Designing a minibinder against a DUF2218 domain-containing protein

The target was a DUF2218 domain-containing protein from Hyphomicrobiales.

Target sequence: MPVSEARIQSEYAQRYVGQLCKHFQHKLPVEYRAGTPTATGHITFEFGSCDLVGEDEILTMRAVAETEDDLRRLEDVLARHLERFAFRDNPPIVWADAA

Starting binder sequence: SNISMRELLEELREKFRELAGDPDVDADELYDLIIASVGEIQDYGDEIEEYREEIDEFFDEIREFFEENPQFSDLLEILEEVRAELN

Folding the sequences together gives this model.
Amino acid sequence: MPVSEARIQSEYAQRYVGQLCKHFQHKLPVEYRAGTPTATGHITFEFGSCDLVGEDEILTMRAVAETEDDLRRLEDVLARHLERFAFRDNPPIVWADAA
Amino acid sequence: SNISMRELLEELREKFRELAGDPDVDADELYDLIIASVGEIQDYGDEIEEYREEIDEFFDEIREFFEENPQFSDLLEILEEVRAELN
């Protein structure tokens, strides 16, 4: 299955996991574990899923989808929503395909 | 994270007013602004009580907007639930 990962440098990494999970929990299945030093989330979309980890000032978003088109769609959804929460911080979001 | 609480609230107020002035704004964008605002304010810890009146004025401006725009009335309950995280 196609996989992509973004690793985002931010001192607010744990907060962003929670904010992304909170956004989607009204619409989709979400598992969220708040915490310091580590916050984790898992969001299940109809067309894929994402694992979220905030630890050591790194937010990791790992997206999985059945097709390349669905993977690109998932990347876009995740990035657009992170940008809403990270509007002051504005960290670069760069996706890389993974094995 | 080194700006003052007043500077933060001014930035958040500007962001809100941009969204509120956009005829195409949707409830999802407003909801995310509320979540983002609470997250930013929580970072100030003990200072929250010192600035409680200014924080309440910011969220009251949002509440008034929802009261004046019935298409967003479902957000009123959500606003109170999310801002309660600052208590």
């Amino acid at each position: 299955m196609p996989v992509s990962e973004a690793r985002i440098q931010s001192e607010y990494a744990q907060r962003y996991v929670g904010q992304l999970c909170k956004h989607f929990q009204h619409k989709l299945p979400v598992e969220y574990r708040a915490g310091t030093p580590t916050a984790t989330g898992h969001i299940t979309f109809e067309f894929g899923s994402c694992d979220l980890v905030g630890e050591d000032e790194i937010l990791t978003m790992r997206a999985v989808a059945e097709t390349e088109d669905d993977l690109r769609r998932l990347e876009d959804v995740l990035a657009r929503h992170l940008e809403r929460f990270a509007f002051r911080d504005n960290p670069p979001i760069v996706w890389a395909d993974a094995a | 994270s080194n700006i003052s609480m007043r500077e933060l609230l001014e930035e958040l107020r500007e962001k809100f007013r941009e969204l509120a002035g956009d005829p195409d704004v949707d409830a999802d964008e407003l909801y995310d602004l509320i979540i983002a605002s609470v997250g930013e304010i929580q970072d100030y810890g003990d200072e929250i009580e010192e600035y409680r009146e200014e924080i309440d004025e910011f969220f009251d401006e949002i509440r008034e907007f929802f009261e004046e725009n019935p298409q967003f009335s479902d957000l009123l309950e959500i606003l109170e639930e999310v801002r309660a995280e600052l208590n």

All structures and outcomes here were computed predictions, not lab measurements.

1. E29Q+A36G yielded a binder predicted to grip the target less firmly than the starting design, which stayed the running best. Both positions lay in binder helix 2. A36 had rested its methyl group against target F85 and F87, whereas glycine only grazed target Q19 and F85. Position 29 brushed target R84 before and after, and binder Y31 gained packing against target K22. Losing a small hydrophobic contact, along with alanine's preference for helices, was the likelier cause, though the mutations were not separated.

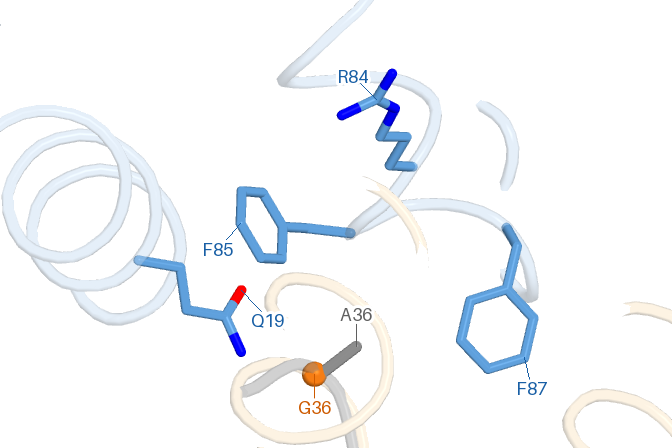
A36G beside target Q19, R84, F85 and F87, with the old side chain in gray, the new one in orange and target residues in blue. Each close-up shows one of several predicted models, with close polar atoms joined by dashes; the text counts only contacts that most of the models share.

2. D43G+I78Q in the binder was expected to raise affinity, and this design became the running best. In helix 2, D43 had skimmed target Y12 and R15, and glycine stayed just within reach of R15. In helix 4, I78 had no lasting contact, while glutamine lightly touched target H26. Binder I35 gained packing against target H23, but binder L8 and A36 lost their packing against target R88 and F85, respectively, and binder Y31 lost its hydrogen bond to target H26. These mixed changes did not explain the gain.

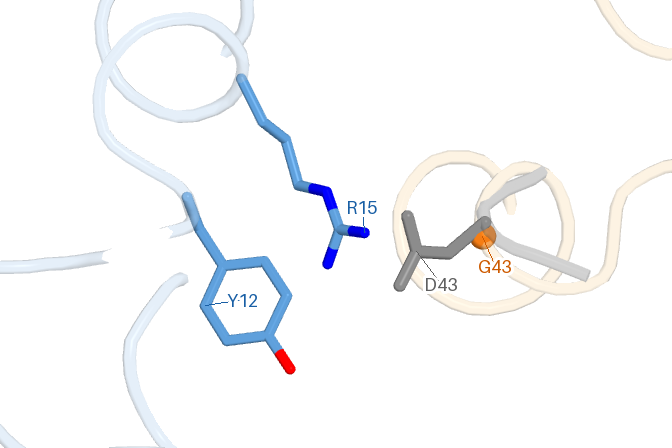
D43G beside target Y12 and R15.

3. What D28N+E40T did, basically, was sharply reduce predicted binding, so it was dropped. In binder helix 2, D28 had formed a salt bridge with target K27 and leaned on target H23. E40 had paired with target R15 and R88 while lying against target F87 and R88. The variant could not be placed reliably on the target. Removing negative charges that faced basic residues was a plausible cause, but neither mutation could be blamed alone.

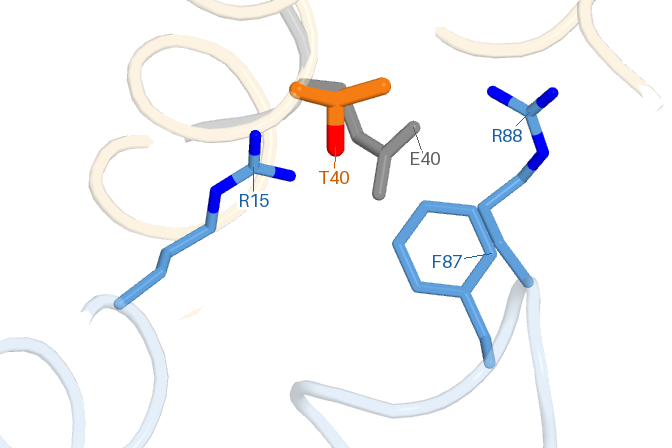
E40T with target R15, F87 and R88.

4. Predicted affinity for S1G+D32E was severely compromised, and the running best stood. Position 1, in the binder's N-terminal loop, grazed target R84's helical neighbor R88 either way. In helix 2, D32 had hydrogen-bonded to target H23, formed a salt bridge with target R84, and nestled against both and target F85. Glutamate kept all this and added a hydrogen bond to target H81, while binder Y31 lost its bond to the backbone of target K22. The contacts hardly explained so large a drop, though the extra methylene may have strained a close fit.

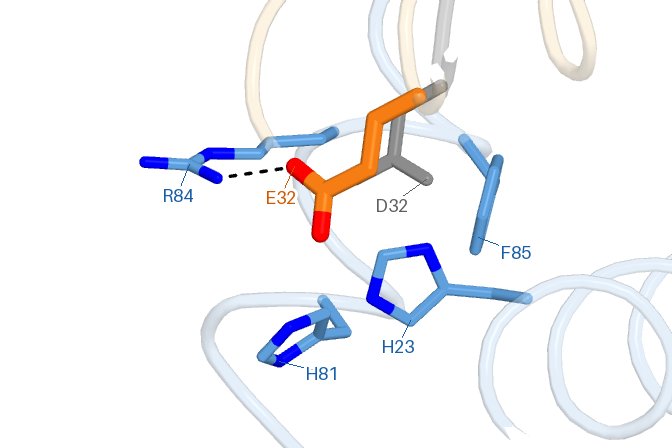
D32E among target H23, H81, R84 and F85.

5. Grafting I35T+A36F onto the running best greatly loosened its modelled grip, and neither mutation was kept. I35, in binder helix 2, had sat against target Q19, K22, H23 and F85, with a backbone hydrogen bond to Q19. Its neighbor A36 had only light contact with target Q19, F85 and F87. No dependable bound arrangement emerged for the variant. Threonine offered less hydrophobic surface and phenylalanine needed much more room, so either could have spoiled the fit.

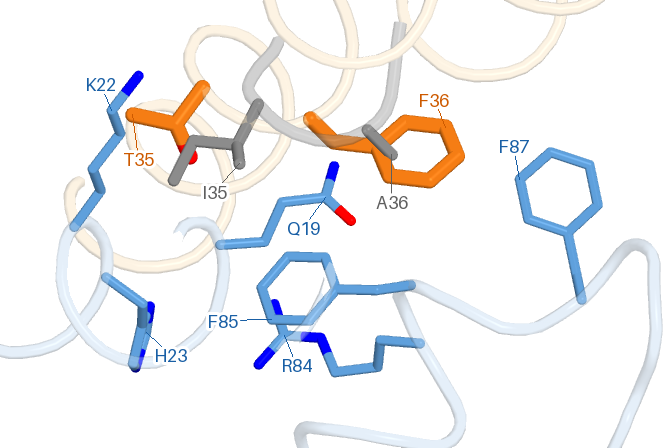
I35T+A36F with target Q19, K22, H23, R84, F85 and F87.

6. Against the target, the D28E+G39Q form was predicted to perform far worse than the running best, and it was discarded. In binder helix 2, D28 had engaged target K27 and H23, and the backbone of G39 had hydrogen-bonded to target R15. The new contacts were too uncertain to read. Since the charge was preserved, size was a reasonable suspect: glutamate may have misplaced the carboxylate, or glutamine may have crowded a spot where glycine allowed a close approach.

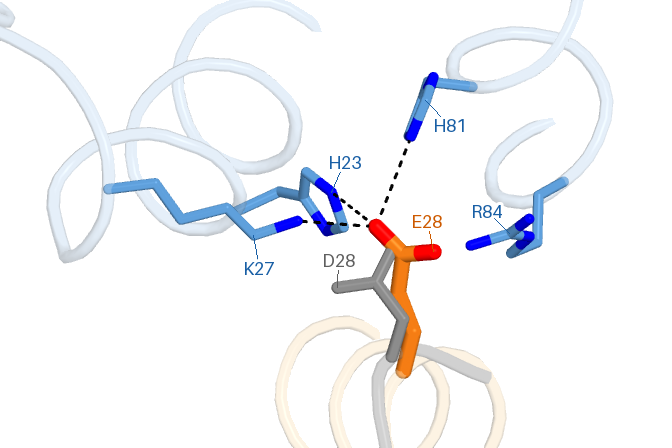
D28E near target H23, K27, H81 and R84.

7. E29D+D32E yielded a binder computed to hold the target much less firmly, so the running best was unchanged. In binder helix 2, E29 had only brushed target R84, while D32 had been lodged among target H23, R84 and F85. The variant had no trustworthy placement. As in design 4, a large loss accompanied a longer acid at position 32, which suggested that reach mattered there, although D32E had a partner mutation both times.

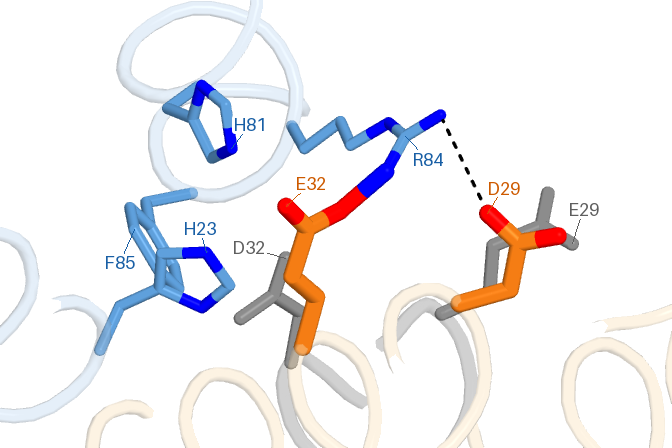
E29D+D32E with target H23, H81, R84 and F85.

8. I35V in the binder was expected to lower affinity and was not carried forward. Valine at this helix 2 position kept the backbone hydrogen bond to target Q19 and still met target Q19, K22 and F85, but it no longer reached target H23. Binder Y31 also lost its bond to the backbone of target K22, and binder E40 came away from target F87. Isoleucine's extra carbon apparently helped fill the space between the helix and the target.

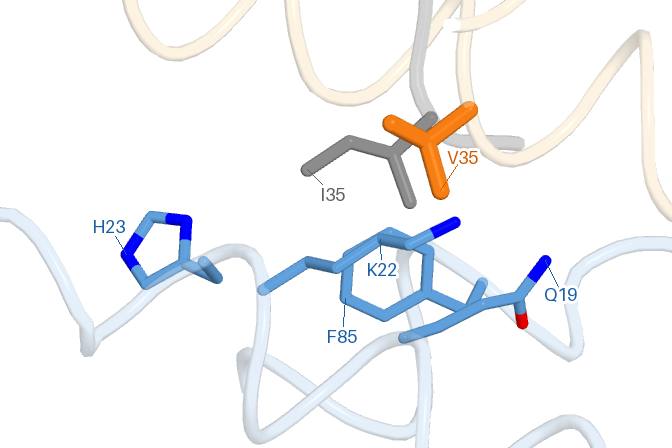
I35V among target Q19, K22, H23 and F85.

9. What K15P did was reduce predicted binding, so lysine stayed. K15, in binder helix 1, had lain against target F87, the sort of contact that lysine's long hydrocarbon stem can make with an aromatic ring. Proline made no persistent contact with the target. It also lacks the backbone amide hydrogen that a helix relies on, so local distortion may have added to the cost.

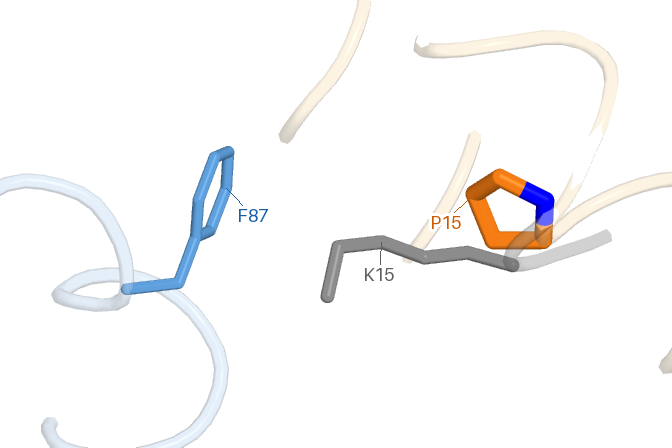
K15P beside target F87.

10. Computed affinity for G43D+Q78F was compromised, and the pair was set aside. Restoring aspartate in binder helix 2 turned a glancing contact with target R15 into a salt bridge. In helix 4, phenylalanine settled against target K22 and H26, where glutamine had only skimmed H26. Binder I35, however, lost its backbone hydrogen bond to target Q19. The new contacts looked favorable in themselves, but may have come at the expense of how the middle of helix 2 was seated.

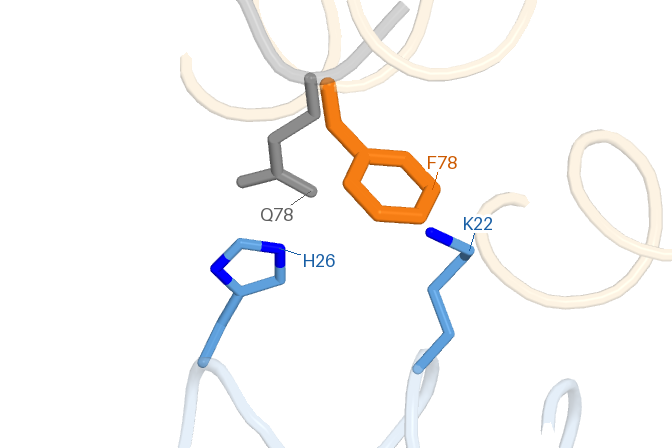
Q78F with target K22 and H26.

11. Adding D32S+E40F to the running best loosened its predicted grip, and both helix 2 mutations were left behind. S32 hydrogen-bonded to target H23 and R84 but could not form a salt bridge. F40 spread across target Y12, R15, F87 and R88, giving up glutamate's pairing with the arginines. Elsewhere, binder L12 gained packing against target F87, and binder D28 and A36 gained hydrogen bonds to target H81 and Q19, respectively. Binder I35 lost its bond to target Q19 and its contact with target H23, and binder Y31 lost its bond to the target K22 backbone. The added contacts seemingly could not replace the charge pairs.

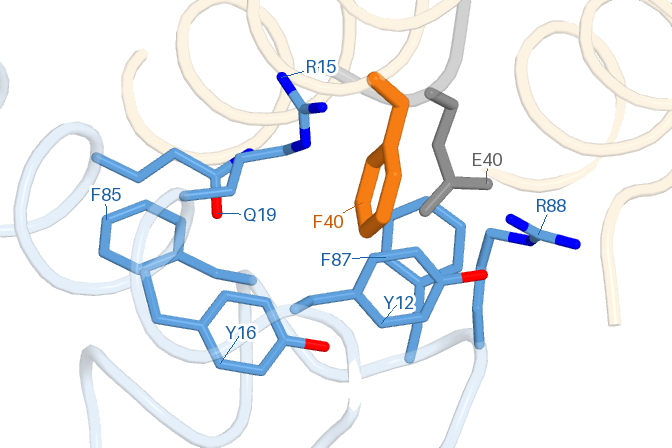
E40F with target Y12, R15, Y16, Q19, F85, F87 and R88.

12. Against the target, the D46G+L76R form was modelled to perform better than the running best, and it took over that role. Neither position 46 in binder helix 3 nor position 76 in helix 4 touched the target consistently, before or after. Even so, binder L12 gained packing against target F87, binder A36 did so against target F85, and binder D32 gained a hydrogen bond to target H81. The benefit was probably indirect, perhaps a small shift in the helical bundle, and could have come from either mutation.

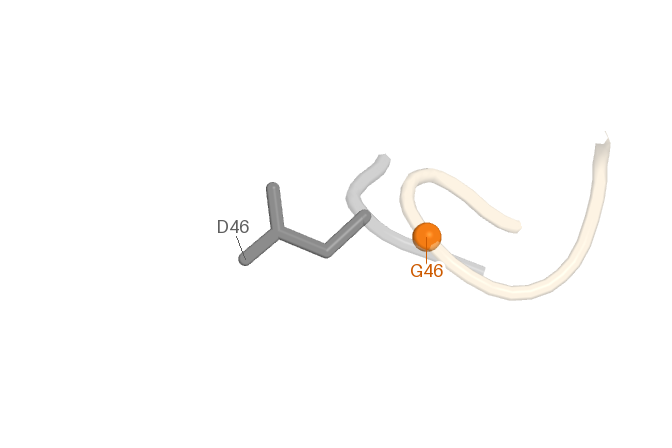
D46G, with no target residue near enough to be drawn.

13. V82L yielded a binder predicted to grip less firmly than the running best, so valine was retained. Both side chains at this helix 4 position rested against target K22, and the larger one reached no new partner. Meanwhile, binder D32 lost its hydrogen bond to target H81. Leucine's extra bulk may have nudged the binder enough to disturb that separate part of the interface.

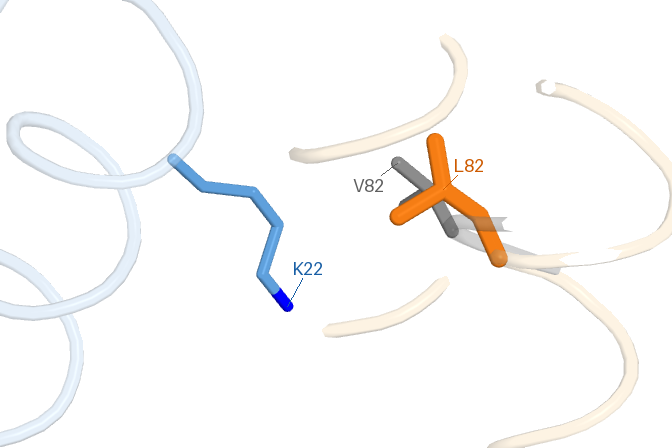
V82L beside target K22.

14. L12R+Q78F in the binder was expected to lower affinity greatly and was rejected. L12 in helix 1 had leaned on target F87, and Q78 in helix 4 on target H26. The prediction settled on no reliable complex. Arginine put a positive charge at a hydrophobic contact close to target R88, which could have been costly. But Q78F had also been part of a loss in design 10, so the blame remained unresolved.

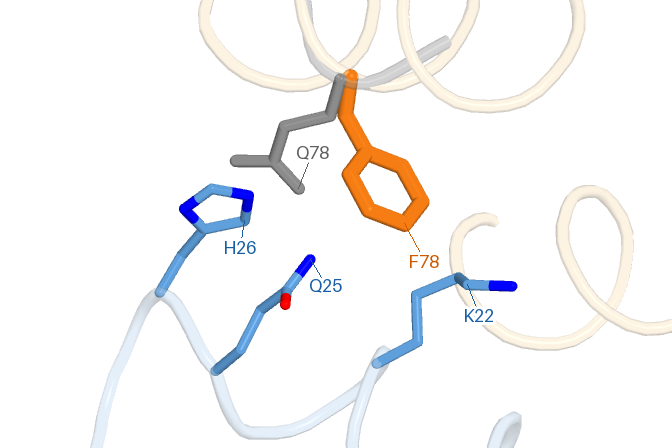
Q78F with target K22, Q25 and H26, the variant overlaid on the earlier design's pose.

15. What D32Q did, basically, was cut predicted binding by a wide margin, and aspartate stayed. In binder helix 2, D32 had combined hydrogen bonds to target H23 and H81, a salt bridge with target R84 and close contact with target F85. With glutamine, the binder's position on the target became uncertain. Glutamine is both neutral and longer, and together with the glutamate and serine variants, this single mutation suggested that the site favored a short, negatively charged side chain.

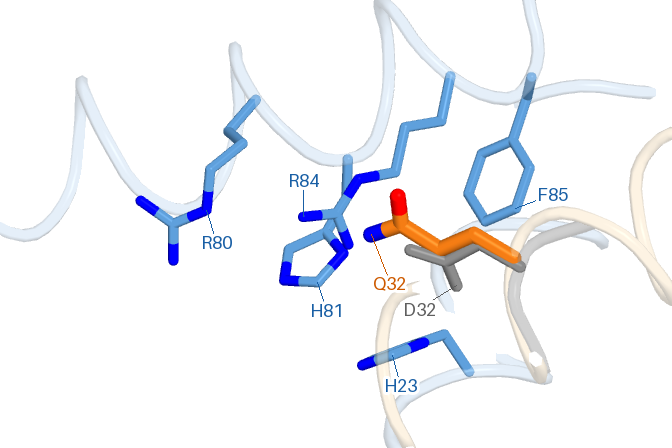
D32Q with target H23, R80, H81, R84 and F85, the variant overlaid on the earlier design's pose.

16. Predicted affinity for Y31L was greatly improved, making this the running best. In binder helix 2, tyrosine had lain against target H23 and hydrogen-bonded to the backbone of target K22. Leucine kept only the H23 contact, so that hydrogen bond was evidently dispensable. Binder D32 shifted its packing from target H23 to H81, and binder E85 gained packing against target K22. A smaller hydrophobic side chain may have let the surfaces settle together better, though these modest changes did not fully explain the size of the gain.

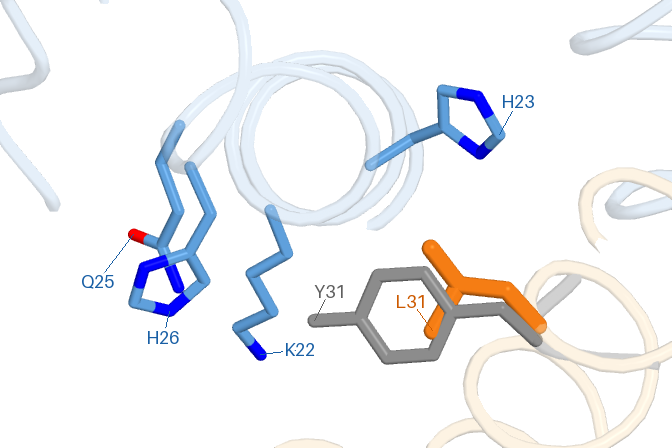
Y31L among target K22, H23, Q25 and H26.

17. Grafting E10R+A36E onto the running best severely loosened its computed grip, and the pair was not kept. Position 10 in binder helix 1 had no stable target contact in either form. In helix 2, A36 had fitted against target F85 and F87, while glutamate kept only F87. Binder I3 came away from target R88, binder E11 lost its salt bridge to that arginine, and binder L12 left target F87. A larger, charged residue on the aromatic patch may have displaced helix 1, although the charge reversal at position 10 could also have contributed.

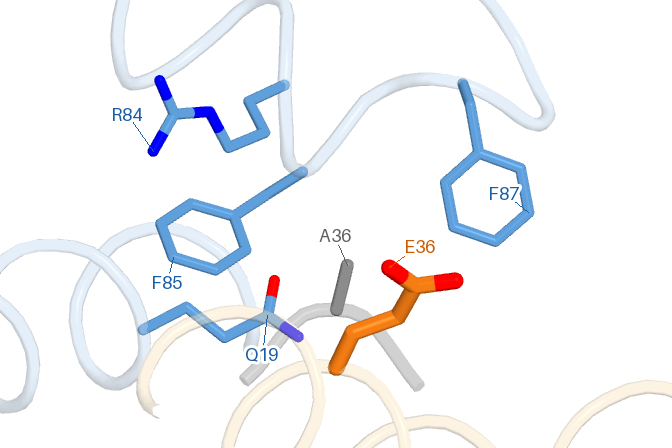
A36E beside target Q19, R84, F85 and F87.

The best binder overall was design 16, which carried Y31L+D43G+D46G+L76R+I78Q. It was predicted to bind far better than the start, with a confidently modelled interface.

Final binder sequence: SNISMRELLEELREKFRELAGDPDVDADELLDLIIASVGEIQGYGGEIEEYREEIDEFFDEIREFFEENPQFSDLREQLEEVRAELN

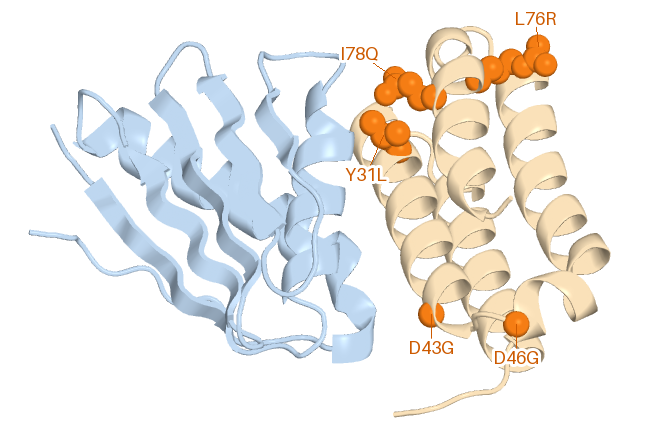
The whole final complex, with the target in pale blue, the binder in pale orange and side chains that differ from the start as orange spheres.

For this target, the predictions favored an interface carried by binder helix 2, with acids facing the target's basic residues: binder D28 opposite target K27, D32 opposite target R84, and E40 opposite target R15 and R88. The case was strongest for a short acid at position 32, which also hydrogen-bonded to target H23 and H81. Positions 28 and 40 were only changed alongside other mutations.

Between those acids, the favored binder side chains were nonpolar and closely sized: leucine at 31 against target H23, isoleucine at 35 reaching target H23 and F85, and alanine at 36 against target F85 and F87, with glycine retained at 39. On one flank, binder L12 and K15 covered target F87 while binder E11 paired with target R88. On the other, binder Q78 and E81 met target H26 while binder E85 paired with target K22. D43G+I78Q and D46G+L76R each helped as a pair, so positions at or beyond the rim mattered too.

The predictions argued against lengthening or neutralizing the interface acids, shrinking binder I35, replacing A36, enlarging V82 to leucine or putting proline at 15. Designs with phenylalanine at 78, including the one with arginine at 12, also fared poorly. Overall, they favored matched charge and side-chain size over simply adding contacts.